# A nanobody against a Pseudomonas peptidase S1 domain-containing protein

The nanobody covered a surface of strands and neighbouring loops on its target, a peptidase S1 domain-containing protein from Pseudomonas. The strands offered hydrophobic side chains to pack against, while the loops presented polar and acidic groups. The structures and binding effects described here were all predicted, and none was measured.

Target sequence: MKKVLSFLVVGLLAANGAHASSHVGQCVFPKTKTLPNGNLSFVRAIDISDQPSPEAAIKPLVSMETYQISAEENGFIRLVTVPDYSLTDPQATAGKIVGWGKFRDFDVQAPRNCN

Starting nanobody: QVQLQESGGGLVQPGGSLRLSCAASGFTVGRYFMSWVRQAPGEGREWVSYIMPGSSLTYYARSVKGRFTIARDNVKNTLYLLMDSLKSDDTAVYYCARRSRRSSEVVMKFHWGQGTQVTVSS

Co-folded model of the target and the binder:
């Protein structure tokens, strides 16, 4: 009898990666833990990279501030500084690209607008 | 002189609600990173919530997200913590805290209030 070719080729892909819920435009704050004296520190050191890749790490994040997500790729988010209303001119330090960090190292702020 | 005075704590049954207040003087609450932090008996301090200066950006510990709400009133210069669906694990002294101006490194330091006791008991 003939070879059956019932190749169900398709099984394609349960692996669907389509979920695409983008966080671009949202604000984030680094995940923190409380030290015994009540001060806050990062849960873990956060590497900043110039590409959305762990191999591209260039420096640690050293500022515990809120950031806006300007791009997202492969679990990495590109961080941009936001207006700092503790300053006389809140816009003086806004809009600067910090670099890429891992999304898992950040908490998304509760209101969805990044104002 | 920076001063923070908490109030509104007390005894409440599980499932109950409380509103904590933190009256501030010597600075404007809307211009500072503000936080609520709690300390259960025999334990270290645990952050509860933050609110960012100049905005309604808020952040919550996983253990309280969806149950607690941080808010501020810039007219009264007061920070609030609205607590709903209270559980026995929420029993603690709750502190209001303002970011110190010297906390620009990987450690954020605070000016602290005196604390207010919250007890959740059946």
């Amino acid at each position: 009898m003939k070879k059956v070719l019932s190749f169900l080729v398709v099984g394609l892909l349960a692996a669907n990666g389509a979920h695409a819920s983008s966080h671009v435009g949202q604000c984030v704050f680094p995940k923190t833990k409380t030290l015994p004296n009540g001060n806050l520190s990062f849960v873990r050191a956060i590497d900043i990279s110039d590409q959305p890749s762990p191999e591209a790490a260039i420096k640690p994040l050293v500022s515990m501030e809120t950031y806006q997500i300007s791009a997202e790729e492969n679990g990495f988010i590109r961080l941009v500084t936001v207006p700092d209303y503790s300053l006389t001119d809140p816009q003086a330090t806004a809009g600067k690209i910090v670099g890429w960090g891992k999304f898992r190292d950040f908490d998304v702020q509760a209101p969805r607008n990044c104002n | 002189q920076v001063q923070l005075q908490e109030s509104g704590g007390g005894l409440v049954q599980p499932g109950g609600s409380l509103r904590l207040s933190c009256a501030a003087s010597g600075f404007t609450v809307g211009r500072y990173f503000m936080s609520w932090v709690r300390q259960a008996p025999g334990e270290g301090r645990e952050w509860v919530s933050y609110i960012m200066p100049g905005s309604s950006l808020t952040y919550y510990a996983r253990s309280v997200k969806g149950r607690f709400t941080i808010a501020r009133d810039n007219v009264k210069n007061t920070l609030y913590l609205l607590m709903d669906s209270l559980k026995s694990d929420d029993t603690a002294v709750y502190y209001c805290a303002r970011r110190s101006r010297r906390s620009s490194e990987v450690v954020m330091k605070f000016h602290w209030g005196q604390g207010t006791q919250v007890t959740v008991s059946s």

At the start, binder F33, Y50, M52 and Y59 gathered around target F29, and binder W47, Y50, M108 and F110 around target L40. Binder R99 formed a salt bridge with target E65. A script chose the mutations, and each candidate was compared with the baseline, the best design up to that point.

## CDR3 beside target L40

M108→P, in the binder's CDR3, made predicted binding far weaker. Methionine had rested against target L40 and M64 while its backbone hydrogen-bonded to that of L40. With proline, the nanobody could not be placed reliably. Proline has no amide hydrogen to donate and restricts the backbone, so it may have disrupted both the pairing and the packing.

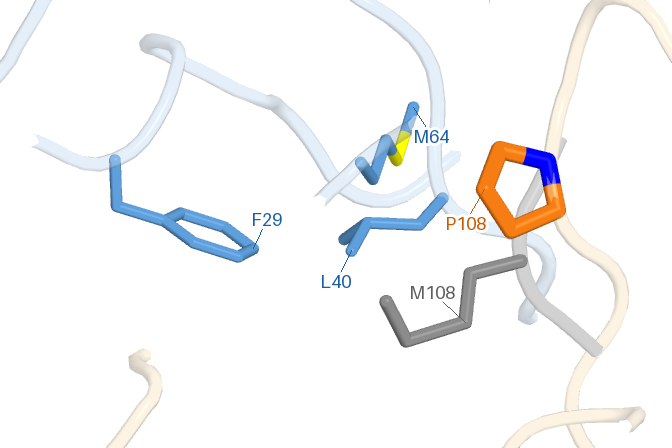
Binder M108→P is shown with target F29, L40 and M64, with the old side chain gray, the new one orange and target residues blue. Throughout, dashed lines are the polar contacts of just the one model drawn; the description keeps to bonds found in a majority of the models.

## CDR2 against the target's strands and loops

With L57→I in CDR2, predicted affinity was essentially unchanged, and the baseline kept leucine. Both isomers touched target C27 and Q109, but isoleucine met P111 in place of C114. Binder R45 also gained contacts with target P36 and N37. A similarly sized hydrophobic side chain seemed to serve about equally well.

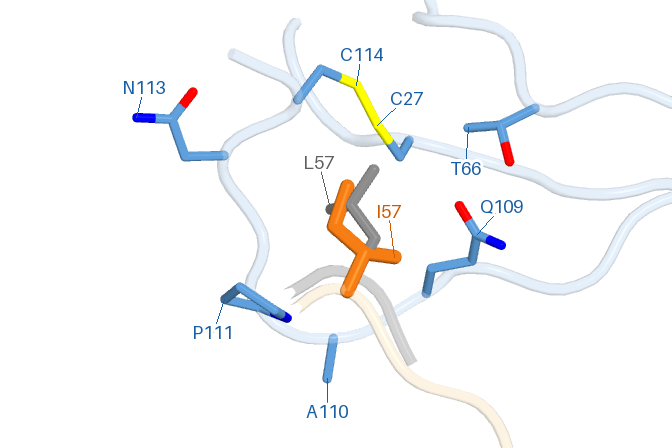
Binder L57→I is shown among target C27, Q109, P111 and C114.

The CDR2 mutation Y59→N was superior by the score and entered the baseline. Tyrosine had lain against target F29, D107 and Q109, whereas asparagine only grazed D107 and V108. Binder R45 gained a backbone hydrogen bond with target P36, and binder V107 lost contact with target N39. These contacts did not readily explain the gain, though the large ring may have been awkward to accommodate.

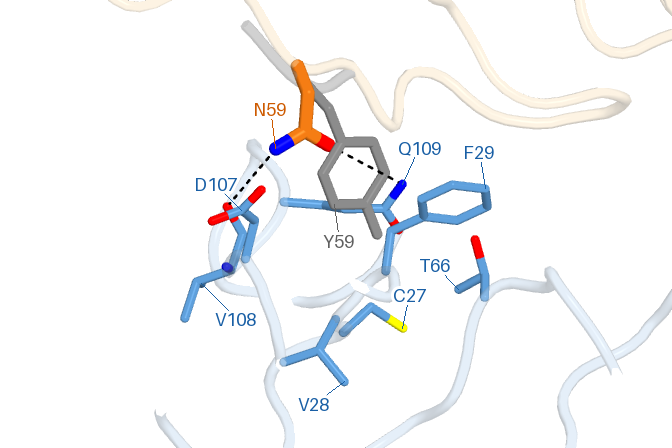
Binder Y59→N is shown beside target F29, D107, V108 and Q109.

G54→I, also in CDR2, made predicted affinity fall sharply. Glycine had scarcely reached target Y85, and isoleucine packed against it, while binder R31 moved its hydrogen bond from the backbone of target L87 to that of Y85. Glycine takes little space and permits unusual backbone angles, and either property may have mattered more than added contact.

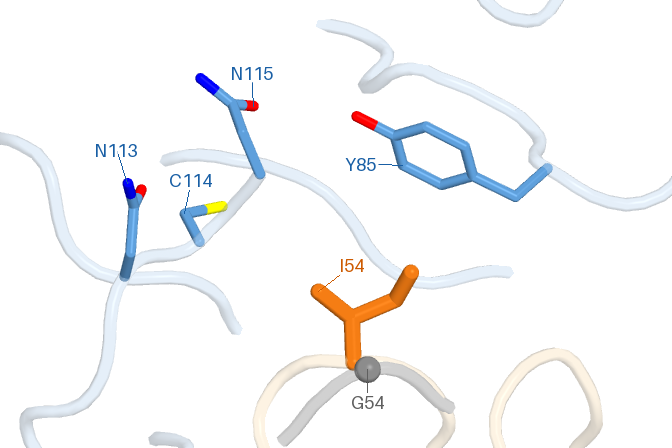
Binder G54→I is shown near target Y85 and N115, with the old binder laid onto the new pose.

## CDR3 along the strand from target G38 to F42

M108→P, now made on the baseline carrying N59, was far inferior by the score. Methionine's backbone bond to target L40 and its packing on L40 and M64 again gave way to an uncertain placement, consistent with proline being a poor partner for this strand.

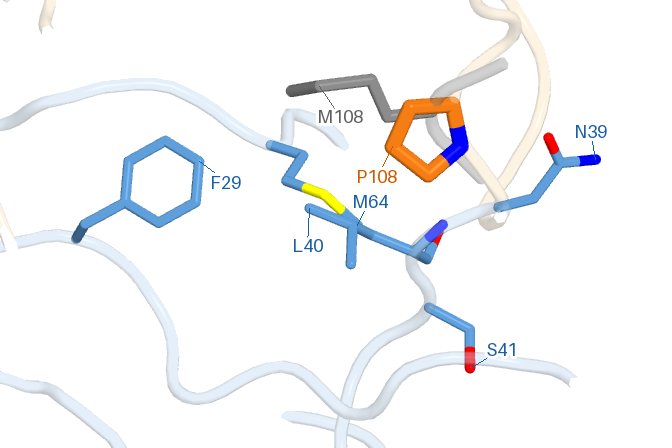
Binder M108→P is shown with target N39, L40 and M64, with the variant laid onto the earlier design's pose.

After F110→H in CDR3, predicted binding was much weaker. Phenylalanine had covered target N39 and L40, but the histidine candidate had no dependable bound arrangement from which to read contacts. Histidine keeps a ring while adding polarity, which probably suited the hydrophobic L40 poorly.

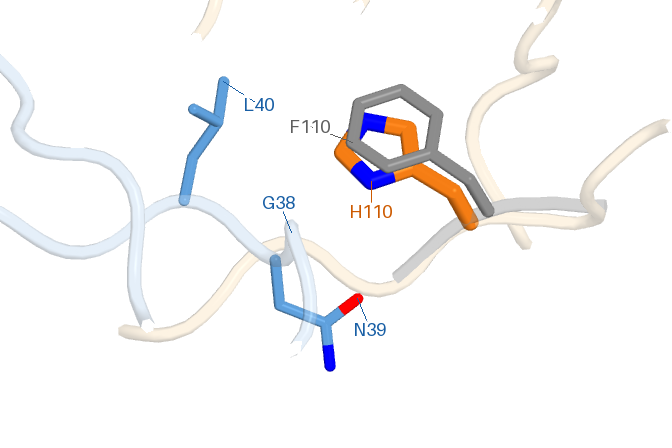
Binder F110→H is shown against target G38, N39 and L40.

## CDR2 between target F29 and A110

With M52→L in CDR2, predicted affinity fell. In the baseline, methionine leaned on target F29, whereas leucine touched T66. Binder R31 gained contacts with target Y85 and S86, and binder L57 lost target C114. The flexible, unbranched methionine may have reached the F29 ring in a way that leucine could not.

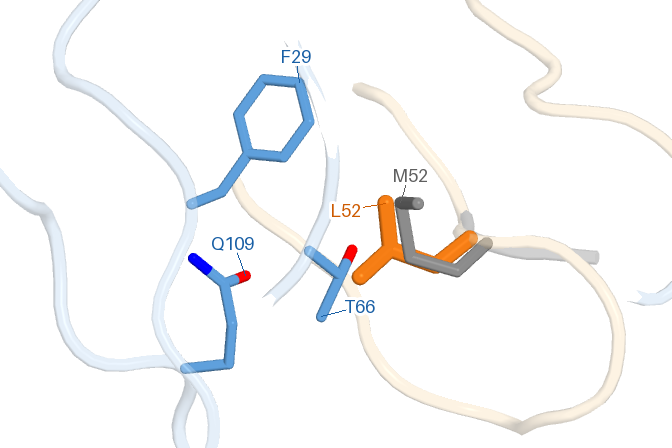
Binder M52→L is shown with target F29, T66 and Q109.

T58→R in CDR2 made predicted binding stronger and was carried forward alongside N59. Arginine preserved the backbone hydrogen bond with target A110 and added packing on that residue. Elsewhere, binder W47 gained a hydrogen bond to the backbone of target T32, binder P53 met target S86, and binder V107 regained target N39. Binder R31 and R45 lost their bonds to target L87 and P36, respectively. Arginine formed no salt bridge, so its long aliphatic stem may have contributed more than its charge.

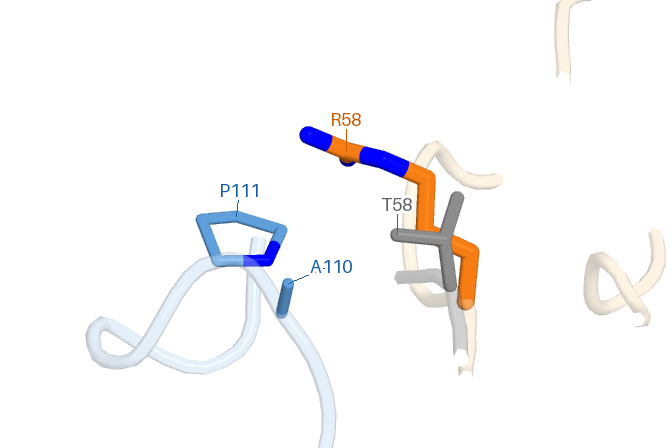
Binder T58→R is shown next to target A110 and P111.

The CDR2 candidate N59→L was inferior by the score. In the current baseline, asparagine hydrogen-bonded to target Q109 and the backbone of V108, and also packed on Q109. Leucine touched only target D107. Binder R58 lost its packing on target A110, and binder W47 its bond to target T32, although binder R31 recovered its bond to target L87. Like tyrosine, leucine may have been too bulky and hydrophobic for this polar spot.

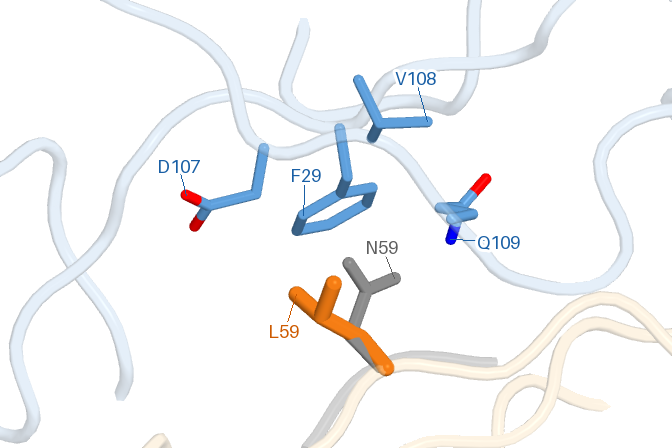
Binder N59→L is shown with target F29, D107, V108 and Q109.

## The CDR3 contact at target G38 and N39

With F110→S in CDR3, predicted affinity fell steeply. Serine exchanged packing on target N39 and L40 for hydrogen bonds to G38 and N39. Binder Y50, R99 and R101 also gained hydrogen bonds, while binder W47 lost its bonds to target T32 and T34. The new polar contacts apparently could not make up for the loss of hydrophobic cover on L40.

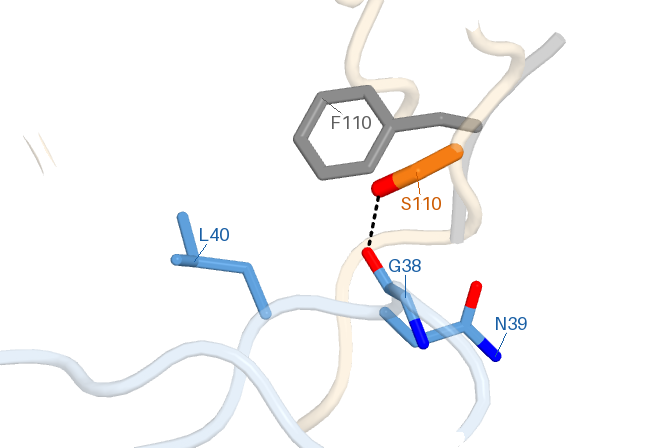
Binder F110→S is shown beside target G38, N39 and L40.

## CDR2 near target Y85 and Q109

G54→S in CDR2 left predicted binding far weaker. Serine pressed on target Y85, which glycine had only brushed. Binder R31 gained hydrogen bonds to that target loop, but binder P53 and R58 lost their packing on target S86 and A110, and binder W47 its bond to target T32. A small polar residue had now fared badly as well as a large hydrophobic one, suggesting a need for glycine itself.

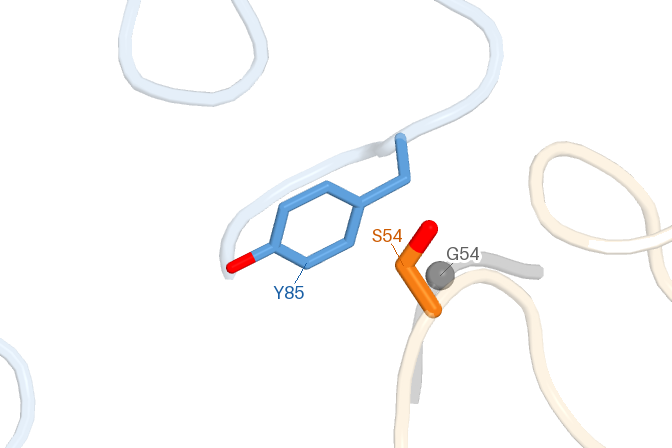
Binder G54→S is shown with target Y85.

N59→G in CDR2 was about level with the baseline by the score, so asparagine stayed. Glycine made no lasting target contact, giving up the bonds to target V108 and Q109, while binder Y50 gained a hydrogen bond to Q109. That bond may have compensated, but the simplest reading of all the variants was that avoiding bulk here mattered more than asparagine's own bonds.

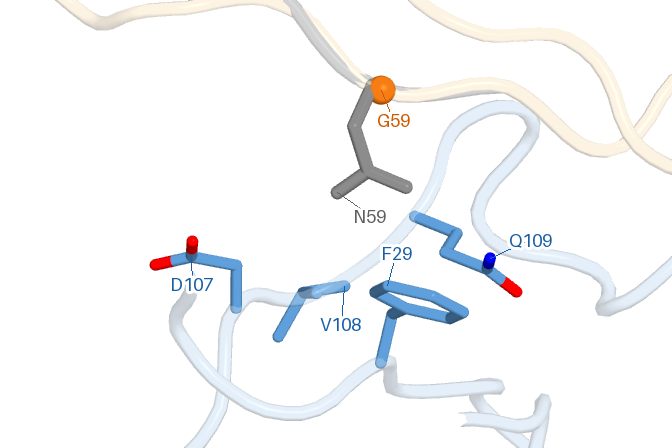
Binder N59→G is shown near target F29, D107, V108 and Q109.

## CDR3 over target N39 and L40

With F110→L in CDR3, predicted affinity rose, and leucine joined R58 and N59 in the baseline. It still packed on target L40, and a hydrogen bond from its backbone replaced the packing on N39. Binder W47, P53 and V107 gained packing on target T32, Y85 and L35, respectively, while binder R45 left target G38. Unlike histidine and serine, leucine kept the position hydrophobic, and being smaller than phenylalanine may have let neighbouring residues settle closer.

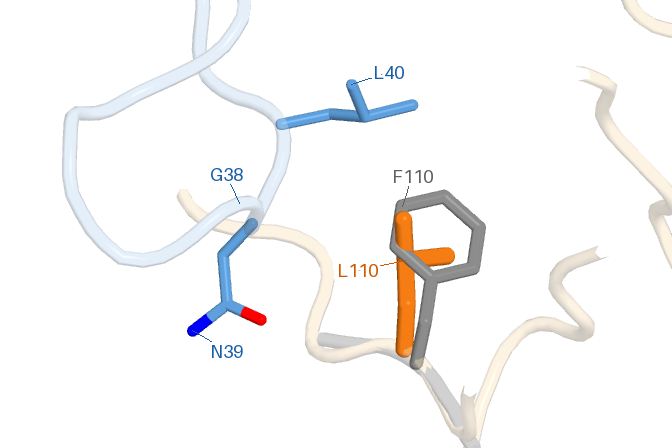
Binder F110→L is shown with target G38, N39 and L40.

## CDR2 at the target's C-terminus and Y85

L57→M in CDR2 gave weaker predicted binding. Leucine had contacted target C27, Q109, C114 and N115. Methionine added A110 and P111 but let go of N115. Its wider reach may have been outweighed by the cost of ordering a flexible chain where branched leucine or isoleucine already fitted.

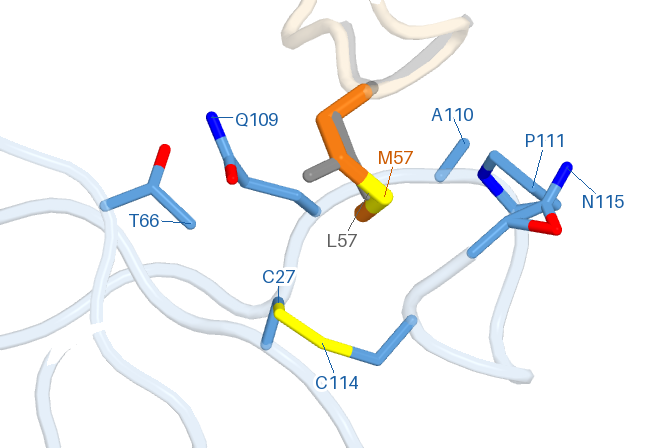
Binder L57→M is shown among target C27, Q109, A110, P111, C114 and N115.

The CDR2 mutation G54→L was greatly inferior by the score. Leucine turned glycine's glancing contact with target Y85 into packing, but the adjacent binder P53 came away from target Y85 and S86. As with isoleucine and serine, a side chain here seemed to disturb how the loop sat.

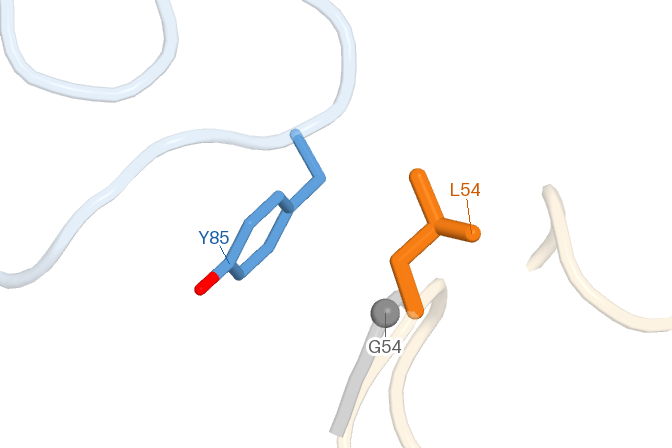
Binder G54→L is shown beside target Y85.

L57→P in CDR2 brought a large fall in predicted affinity. Of leucine's partners, proline kept only target Q109. Binder R58 lost its packing on target A110, and binder N59 its bond to target V108, although binder S55 reached target N115 and binder R45 regained target G38. The short, rigid ring probably both underfilled the site and distorted the neighbouring backbone.

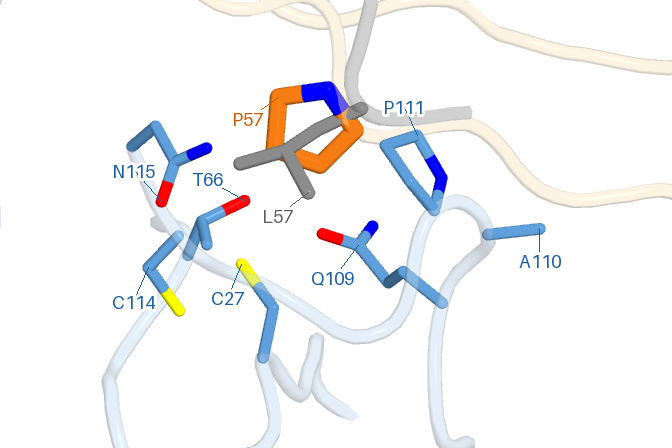
Binder L57→P is shown with target C27, Q109, A110, C114 and N115.

## The whole interface

The best design combined T58→R, Y59→N and F110→L. Its predicted binding was far stronger than that of the starting nanobody, and its interface was modelled with confidence.

Final nanobody: QVQLQESGGGLVQPGGSLRLSCAASGFTVGRYFMSWVRQAPGEGREWVSYIMPGSSLRNYARSVKGRFTIARDNVKNTLYLLMDSLKSDDTAVYYCARRSRRSSEVVMKLHWGQGTQVTVSS

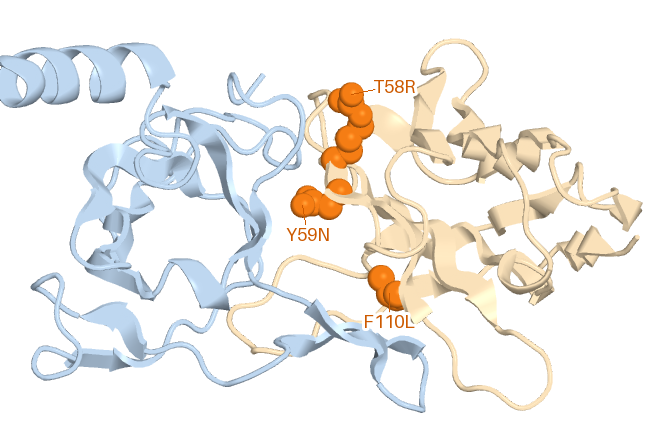
The final complex is shown with the target pale blue, the binder pale orange and the side chains that differ from the start as orange spheres.

Along the strand containing target L40, the predictions favored backbone pairing combined with hydrophobic cover. Binder M108 supplied both, and at position 110 leucine was preferred to phenylalanine. Around target F29, binder F33, Y50 and M52 provided the packing, with methionine preferred to leucine at 52. Binder W47 lay along target T32 to T34, and binder R99 and R102 formed salt bridges with target E65, with R102 also reaching target D84, though these binder positions were never varied.

In the rest of CDR2, the predictions favored glycine at 54, a branched hydrophobic residue at 57, arginine over threonine at 58, and a small residue such as asparagine or glycine at 59. They disfavored proline at binder positions 57 and 108, methionine at 57, polar residues at 110, bulk at 59 and every side chain tried at 54, even when a mutation brought new contacts.